Nanobody variants against a ubiquitin-like domain-containing protein

Target sequence: MILVDIYVPSFDKEYDFHLDEKTPISILLEEITEMISQKEQCDMKGNLSELMLCSYESREILTNTKTLKECNVITGSRLLLL

Starting nanobody, numbered sequentially along the chain: QVQLVESGGGLVQAGGSLRLSCAASGRVLNSKVQGWFRQAPGKEREFVAAIVLKDDDTYYADSVKGRFTISRDNAKNTVYLQMNSLKPEDTAVYYCAARPFVDPLKGPGLYRYWGQGTQVTVSS

Predicted complex (target, then binder):
């Protein structure tokens, strides 16, 4: 488990997540959207295949079929949900 | 209802330039992220560029970095894609996309809305 900060521009909010760095990012996106839905008390639906997780610092798009570990994401990393 | 209108596509020789425009109206006027995707024949739609409208932070696919520039004119509700040093492999239908803050018909969500697309053809 690693602790990351995810900025969601659509909501103009940052969220802290404890995420399994060994889980594929495509699966993490499902978990992230579900947790945000609970925090915002809204049904946060959309096409999950269109979401992209990005590194805030490097401006790189993280490949959905990789893990956070394979993308060298560590605790304290700042991510962005596009 | 949701209106994203692309323009500026066409036929251009390799090495040339085009500027695409995407005019937003309706519920996409409150968008926080706008961008461009493209789809070549027989391929899946791929990300090209995005701009975060709060701070103008930009993101690019590796295949277009250094050649394409996304920008905006907030007064006209228009986002641009300046495409330089065009290559035949850039040939595709280019789609404008936006992610509004709240969809008045669907409520809050992570919806991405699409224009109808504009053809870009780069000849050798």
């Amino acid at each position: 488990m690693i602790l990351v900060d995810i900025y969601v521009p659509s909501f103009d909010k940052e969220y802290d997540f404890h995420l399994d760095e060994k889980t594929p990012i495509s699966i993490l996106l499902e978990e992230i959207t579900e947790m945000i839905s609970q925090k915002e008390q809204c049904d946060m639906k959309g096409n999950l295949s269109e979401l992209m997780l990005c590194s805030y610092e490097s401006r790189e798009i993280l490949t959905n079929t990789k893990t956070l570990k394979e993308c060298n994401v560590i605790t304290g990393s700042r991510l962005l949900l596009l | 209802q949701v209106q994203l209108v692309e323009s500026g596509g066409g036929l251009v020789q390799a090495g040339g330039s085009l500027r695409l425009s995407c005019a937003a109206s309706g519920r996409v006027l409150n968008s926080k992220v706008q961008g461009w995707f493209r789809q070549a024949p027989g391929k899946e739609r791929e990300f090209v560029a995005a701009i975060v409208l709060k701070d103008d932070d930009t993101y690019y696919a590796d295949s277009v970095k250094g050649r394409f520039t996304i920008s905006r004119d907030n007064a006209k509700n228009t986002v641009y894609l300046q495409m330089n040093s065009l290559k035949p492999e850039d040939t595709a239908v280019y789609y404008c996309a936006a992610r509004p803050f709240v969809d008045p018909l669907k409520g809050p969500g992570l919806y991405r809305y699409w224009g109808q697309g504009t053809q870009v053809t780069v000849s050798s």

All structures and changes in binding described here come from computation, not experiment.

1. T58Q and G109H alter residues that graze the target, T58 in CDR2 at R59 and G109 in CDR3 at F11, M44 and K45. Predicted binding is reduced. The variant has no reliable pose, so the cause is unclear, and the starting design remains the reference.

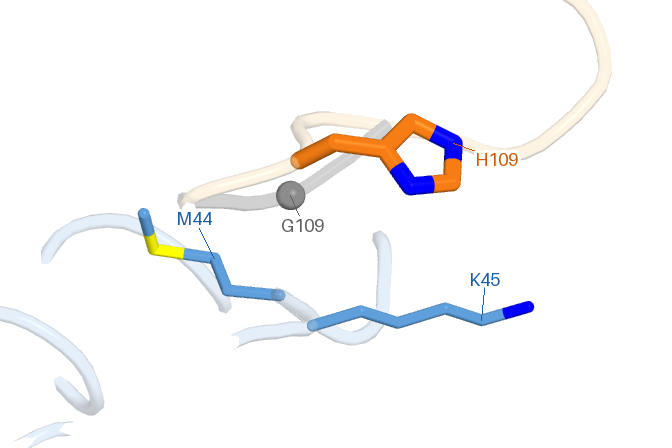
G109H beside target M44 and K45, with the old residue gray, the new one orange and target residues blue. The close-ups each come from a single predicted structure, whose polar contacts are dashed; the description keeps to bonds found in a majority of the models.

2. K54R changes a salt-bridge partner of target D12. L110N and Y111R replace CDR3 residues that pack on target F11/L51 and K45/G46, respectively; L110 also pairs backbones with K45. The combination is computed to be unfavorable and is dropped. Without a dependable pose, no single substitution can be blamed.

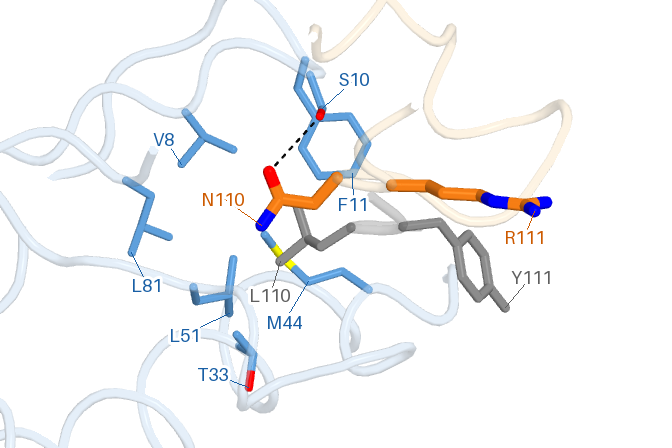
L110N and Y111R with nearby target residues, including F11, M44 and L51.

3. G109A accompanies two CDR2 substitutions, D57E and Y59L. D57 forms a salt bridge with target R59, and Y59 lies against target C54, R59, L80 and L82. The variant is predicted to destabilize the complex greatly and is discarded. Its placement is uncertain, but leucine may cover this patch less well than a flat ring.

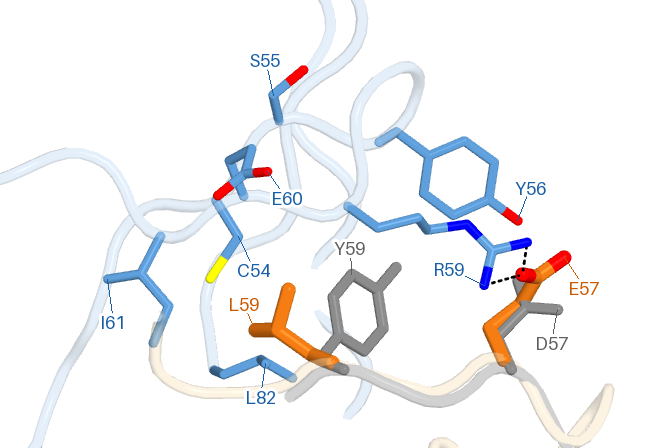
Y59L and D57E near target C54, R59, I61 and L82.

4. D57A removes the charge paired with target R59, while V102Q changes a CDR3 residue with no steady contact. Predicted binding is greatly improved, and this variant becomes the reference. A57 still packs on R59, Q102 forms a backbone hydrogen bond with target S10, and binder K54 loses its salt bridge to D12. Better anchoring of CDR3 may outweigh the lost charge pairs, though neither substitution is tested alone.

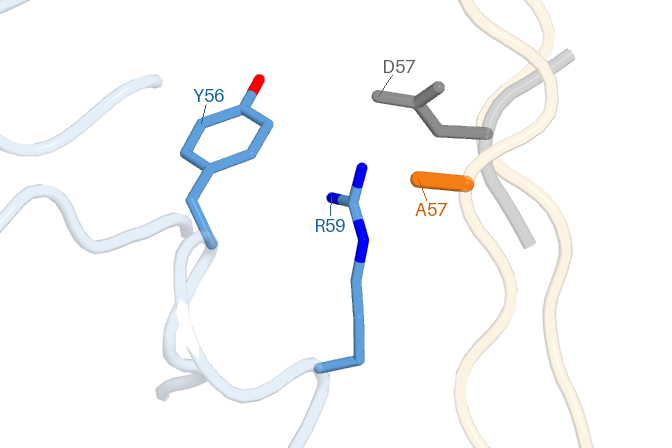
D57A beside target Y56 and R59.

5. K32L, Y59R and G107A change a CDR1 residue resting on target P9, the ring over target C54, L80 and L82, and a glycine skimming target C42. They are computed to be strongly unfavorable and are not kept. No clear pose emerges. Arginine at 59 would put charge on a largely nonpolar patch, near the target's own R59, which may contribute.

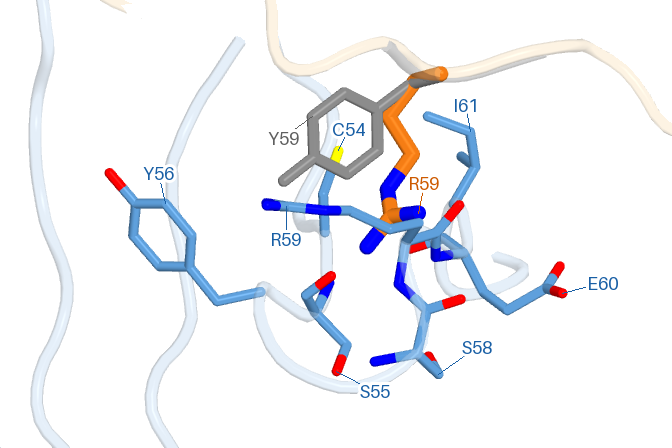
Y59R, laid onto the reference pose, near target C54, R59 and I61.

6. K32V, T58Q and Q102S act at the contacts with target P9, R59 and S10, respectively. Predicted binding is sharply reduced, so the reference stands. V32 and Q58 keep similar contacts, and S102 retains the backbone bond while packing on S10 and F11. Binder P104 leaves target F11 and E40, and F101 leaves D12, but other contacts form, leaving the size of the drop unexplained.

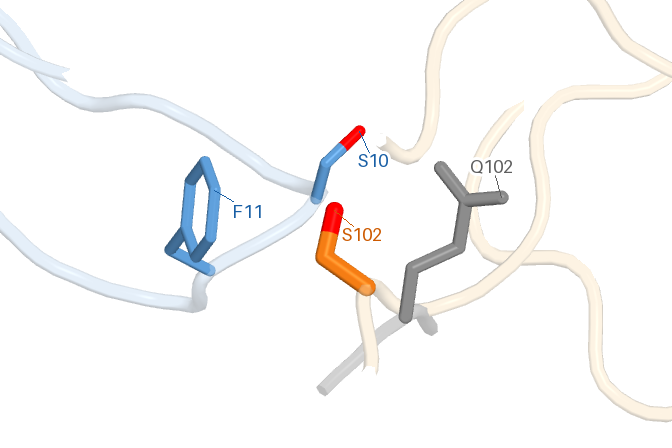
Q102S beside target S10 and F11.

7. L110F enlarges a residue packed on target F11, M44 and L51, and R112K replaces a hydrogen-bond donor to the backbone of target E50 and L82. The pair is predicted to destabilize the complex markedly and is rejected. F110 keeps L51 but trades F11 and M44 for K45 and G46, while K112 makes no lasting contact. A poorly fitting ring and the loss of arginine's bonds could both matter.

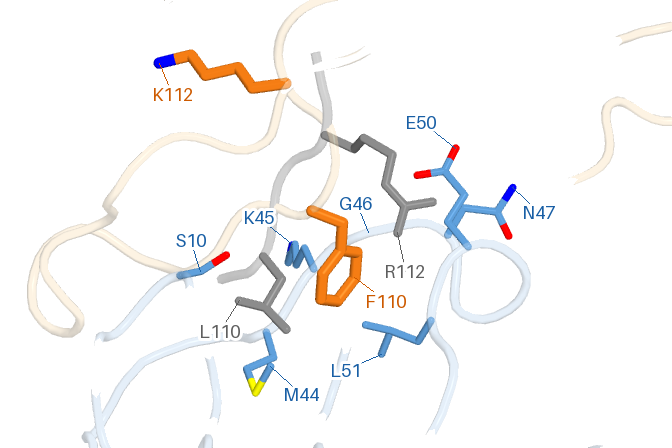
L110F and R112K near target M44, K45, G46, E50 and L51.

8. A57Y adds bulk against target R59, and P100S replaces a CDR3 proline that brushes target S10. The variant is computed to be highly unfavorable and is set aside. With no trustworthy pose, crowding at 57 and a looser loop are only possibilities.

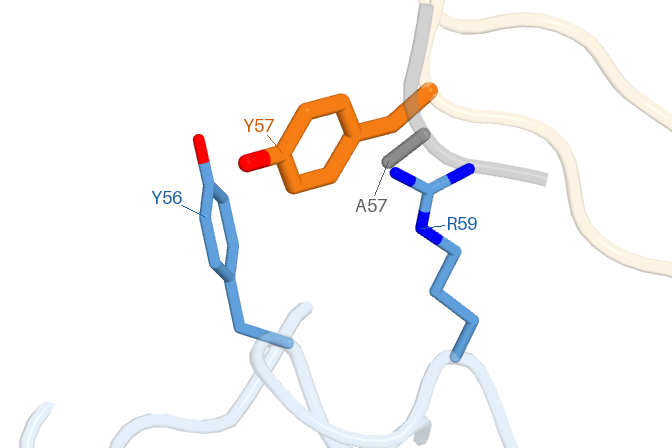
A57Y beside target Y56 and R59.

9. Y59F removes the hydroxyl from the ring on target C54, R59, L80 and L82, while L110N replaces the leucine on target F11, M44 and L51. Predicted binding is improved, and both enter the reference. F59 keeps the same partners, whereas N110 has no steady contact. The pose shifts: binder A50 reaches L82, and D55 and A57 engage target Y56, as P104 and R112 lose contacts. Closer seating of CDR2 may explain the gain. L110N also appeared in variant 2, so its company evidently matters.

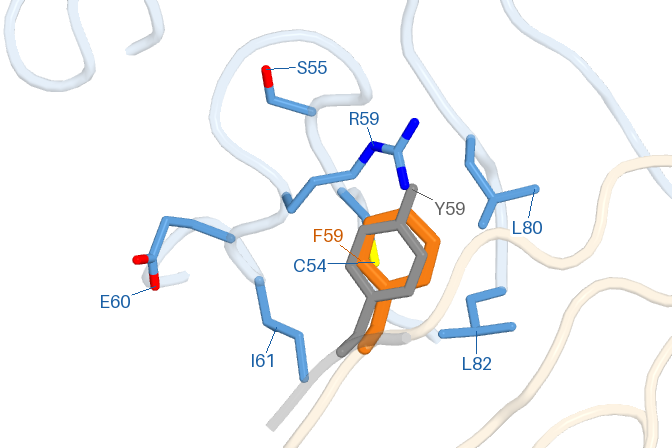
Y59F near target C54, R59, L80 and L82.

10. R99K, F101L and K106P all lie in CDR3. R99 packs on target L82 and bonds to the backbone of L81 and L82, F101 rests on F11 and D12, and K106 grazes K45. The set is predicted to stabilize the complex and is carried forward. K99 keeps only the packing, L101 and P106 touch the target lightly, and binder P104 regains F11, while K32 loses a salt bridge to D12. These contacts do not explain the gain; proline may stiffen the loop.

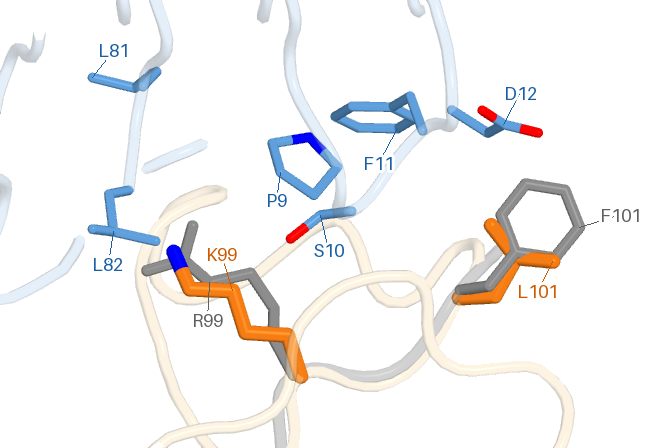
R99K and F101L near target F11, D12, L81 and L82.

11. V33T and V52K change valines packed on target P9/L82 and Y7/L80, respectively, and P108I changes a residue without a steady partner. Predicted binding is greatly reduced, and none is retained. The pose is unresolved, but polar groups plausibly suit these nonpolar contacts poorly.

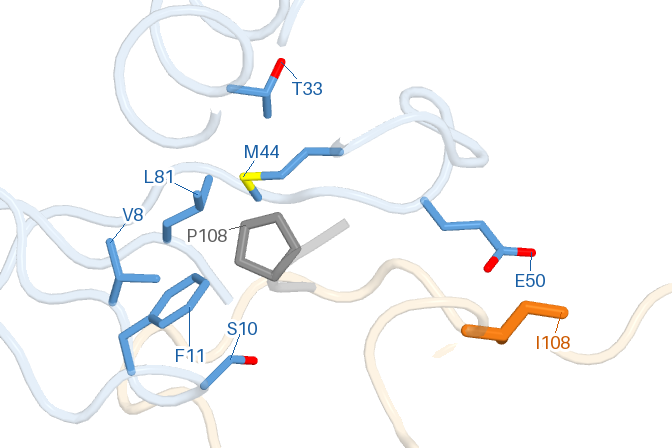
P108I, laid onto the reference pose, near target S10, F11 and M44.

12. V52R replaces the valine on target Y7 and L80, F59Y restores the hydroxyl near target C54, R59 and L80, and L105D replaces a leucine on target M44. Together they are computed to be strongly unfavorable, and the reference stays. No convincing pose is found. Tyrosine served at 59 earlier, so charges at the two aliphatic contacts are the likelier cause.

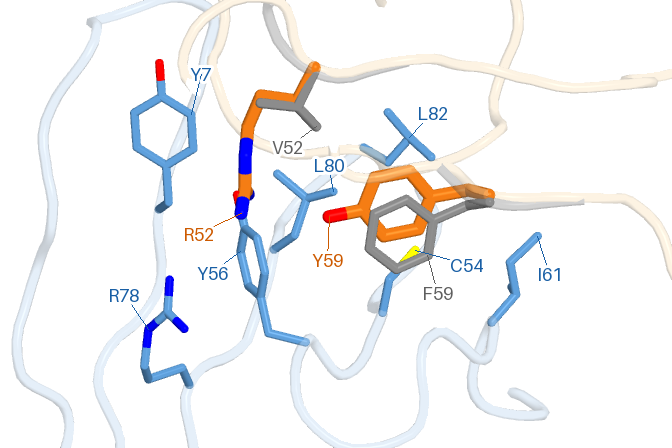
F59Y and V52R, laid onto the reference pose, near target Y7, C54, R78 and L80.

13. K32Y replaces the lysine lying on target P9 and D12, and P108I again changes the unengaged proline. This is predicted to destabilize the complex substantially and is not adopted. Y32 packs on P9 and S10, while I108 packs on target C42 and pairs backbones with D43. The pose moves, separating binder V33 from P9, A50 from L82 and V52 from Y7, losses that probably outweigh the additions.

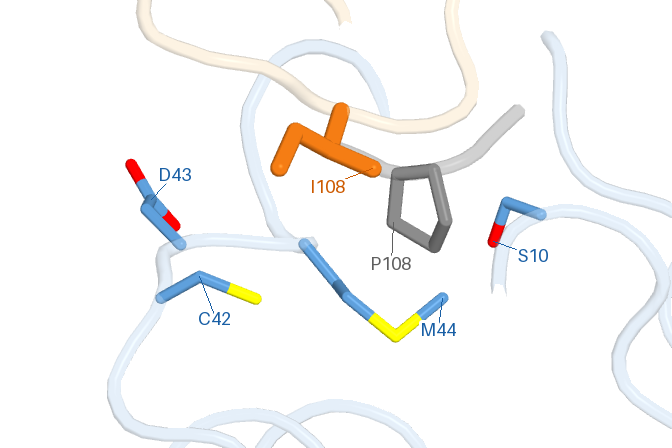
P108I near target C42, D43 and M44, with the reference binder laid onto the new pose.

14. N30H and P108S change residues with no steady contact, and K32R changes the lysine on target P9 and D12. Predicted binding is improved, making this the reference. H30 remains unengaged, while R32 adds a salt bridge to D12. The S108 backbone bonds to target S10 and M44, and binder G107, G109 and N110 bond to the backbone of D43, M44 and N47, respectively, although P104 leaves F11. Replacing proline frees a backbone NH, and serine may fit better than the bulkier isoleucine, but the credit cannot be separated from K32R.

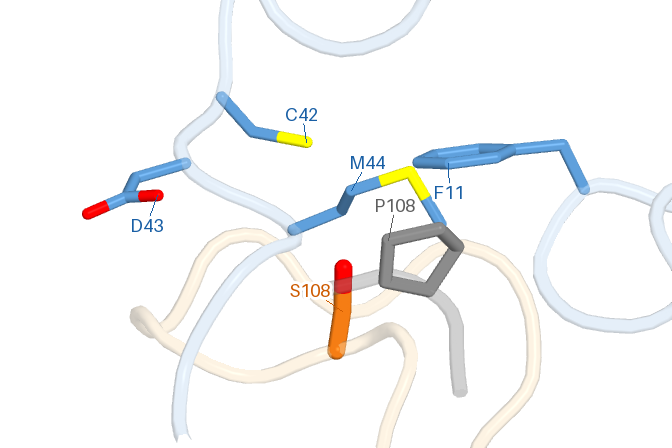
P108S near target F11, D43 and M44, with the previous reference laid onto the new pose.

15. A57V enlarges the residue on target Y56, G109N replaces the glycine backbone-bonded to target M44, and Y111D changes a residue grazing target L82. The variant is computed to be very unfavorable and is dropped. V57 touches Y56 and R59, but N109 and D111 have no steady contacts. Despite a new salt bridge from binder R112 to target E50, V52 leaves Y7 and L80, and D55 loses its bond to Y56. Added bulk may unseat both loops.

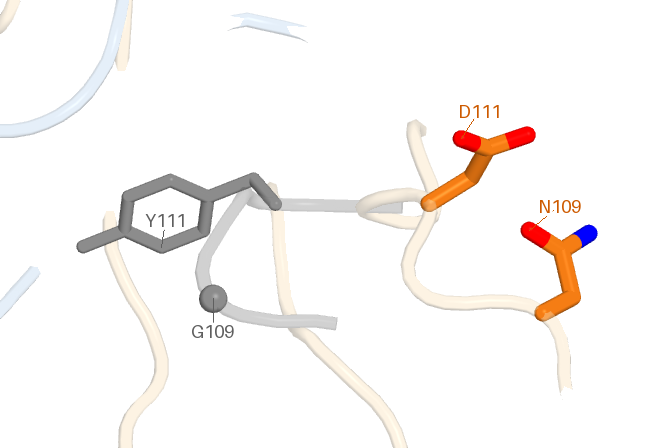
G109N and Y111D, with the reference laid onto the new pose and no target residue close enough to draw.

16. A50F enlarges a CDR2 residue on target L82, and T58K changes the threonine skimming target R59. Predicted binding is much reduced, so neither is kept. F50 packs on target M52 and L82, and K58 still only grazes R59. Binder F47 and K99 lose contacts with L82, and L101 leaves F11, suggesting that the ring displaces its neighbors.

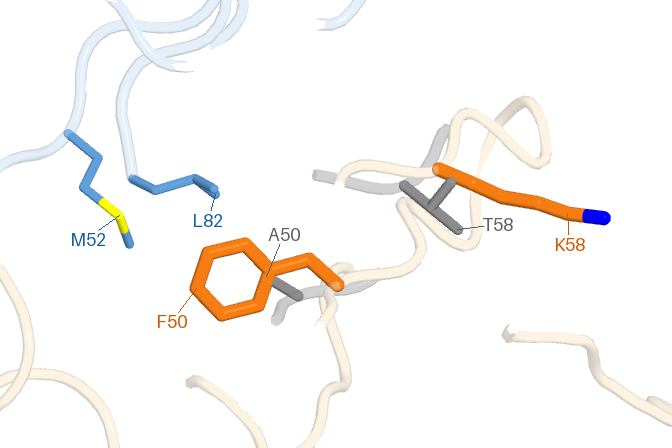
A50F beside target M52 and L82.

Variant 14 is the best design overall, with a confidently modelled interface and predicted binding far above that of the start. It carries N30H, K32R, D57A, Y59F, R99K, F101L, V102Q, K106P, P108S and L110N.

Final sequence: QVQLVESGGGLVQAGGSLRLSCAASGRVLHSRVQGWFRQAPGKEREFVAAIVLKDDATFYADSVKGRFTISRDNAKNTVYLQMNSLKPEDTAVYYCAAKPLQDPLPGSGNYRYWGQGTQVTVSS

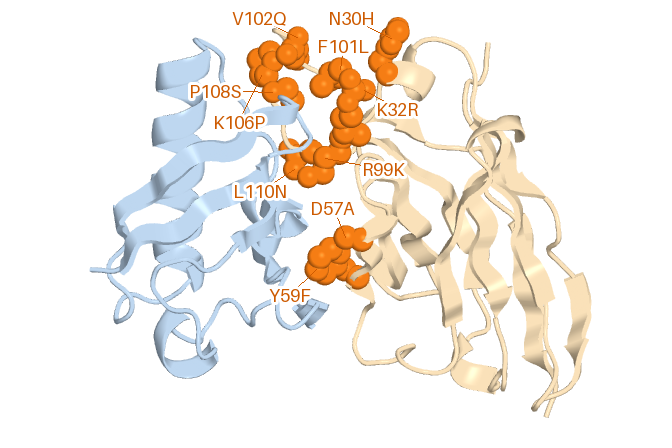
The final complex, with the target pale blue, the binder pale orange and side chains that differ from the start as orange spheres.

The predictions favor a close nonpolar fit over target Y7, P9, M52, C54, I61, L80 and L82, supplied by binder V33, F47, A50, V52 and an aromatic ring at 59, preferably phenylalanine. Beside target Y56, they favor alanine at 57 and a hydrogen bond from D55. Basic binder residues meet the surrounding acids: R32 with D12, K54 with E14, R45 with E50 and K65 with E60. In CDR3, K99 holds target L82, L101 and Q102 cover F11, and Q102 and the small or polar G107–N110 stretch hydrogen-bond to S10, D43, M44 and N47, largely through backbone atoms.

The predictions disfavor charge at binder 52 or 59, bulk at 50, 57 or 108, uncharged replacements at 32, longer side chains at 58, and replacing G109. Because every substitution comes with others, these preferences are inferences from combinations.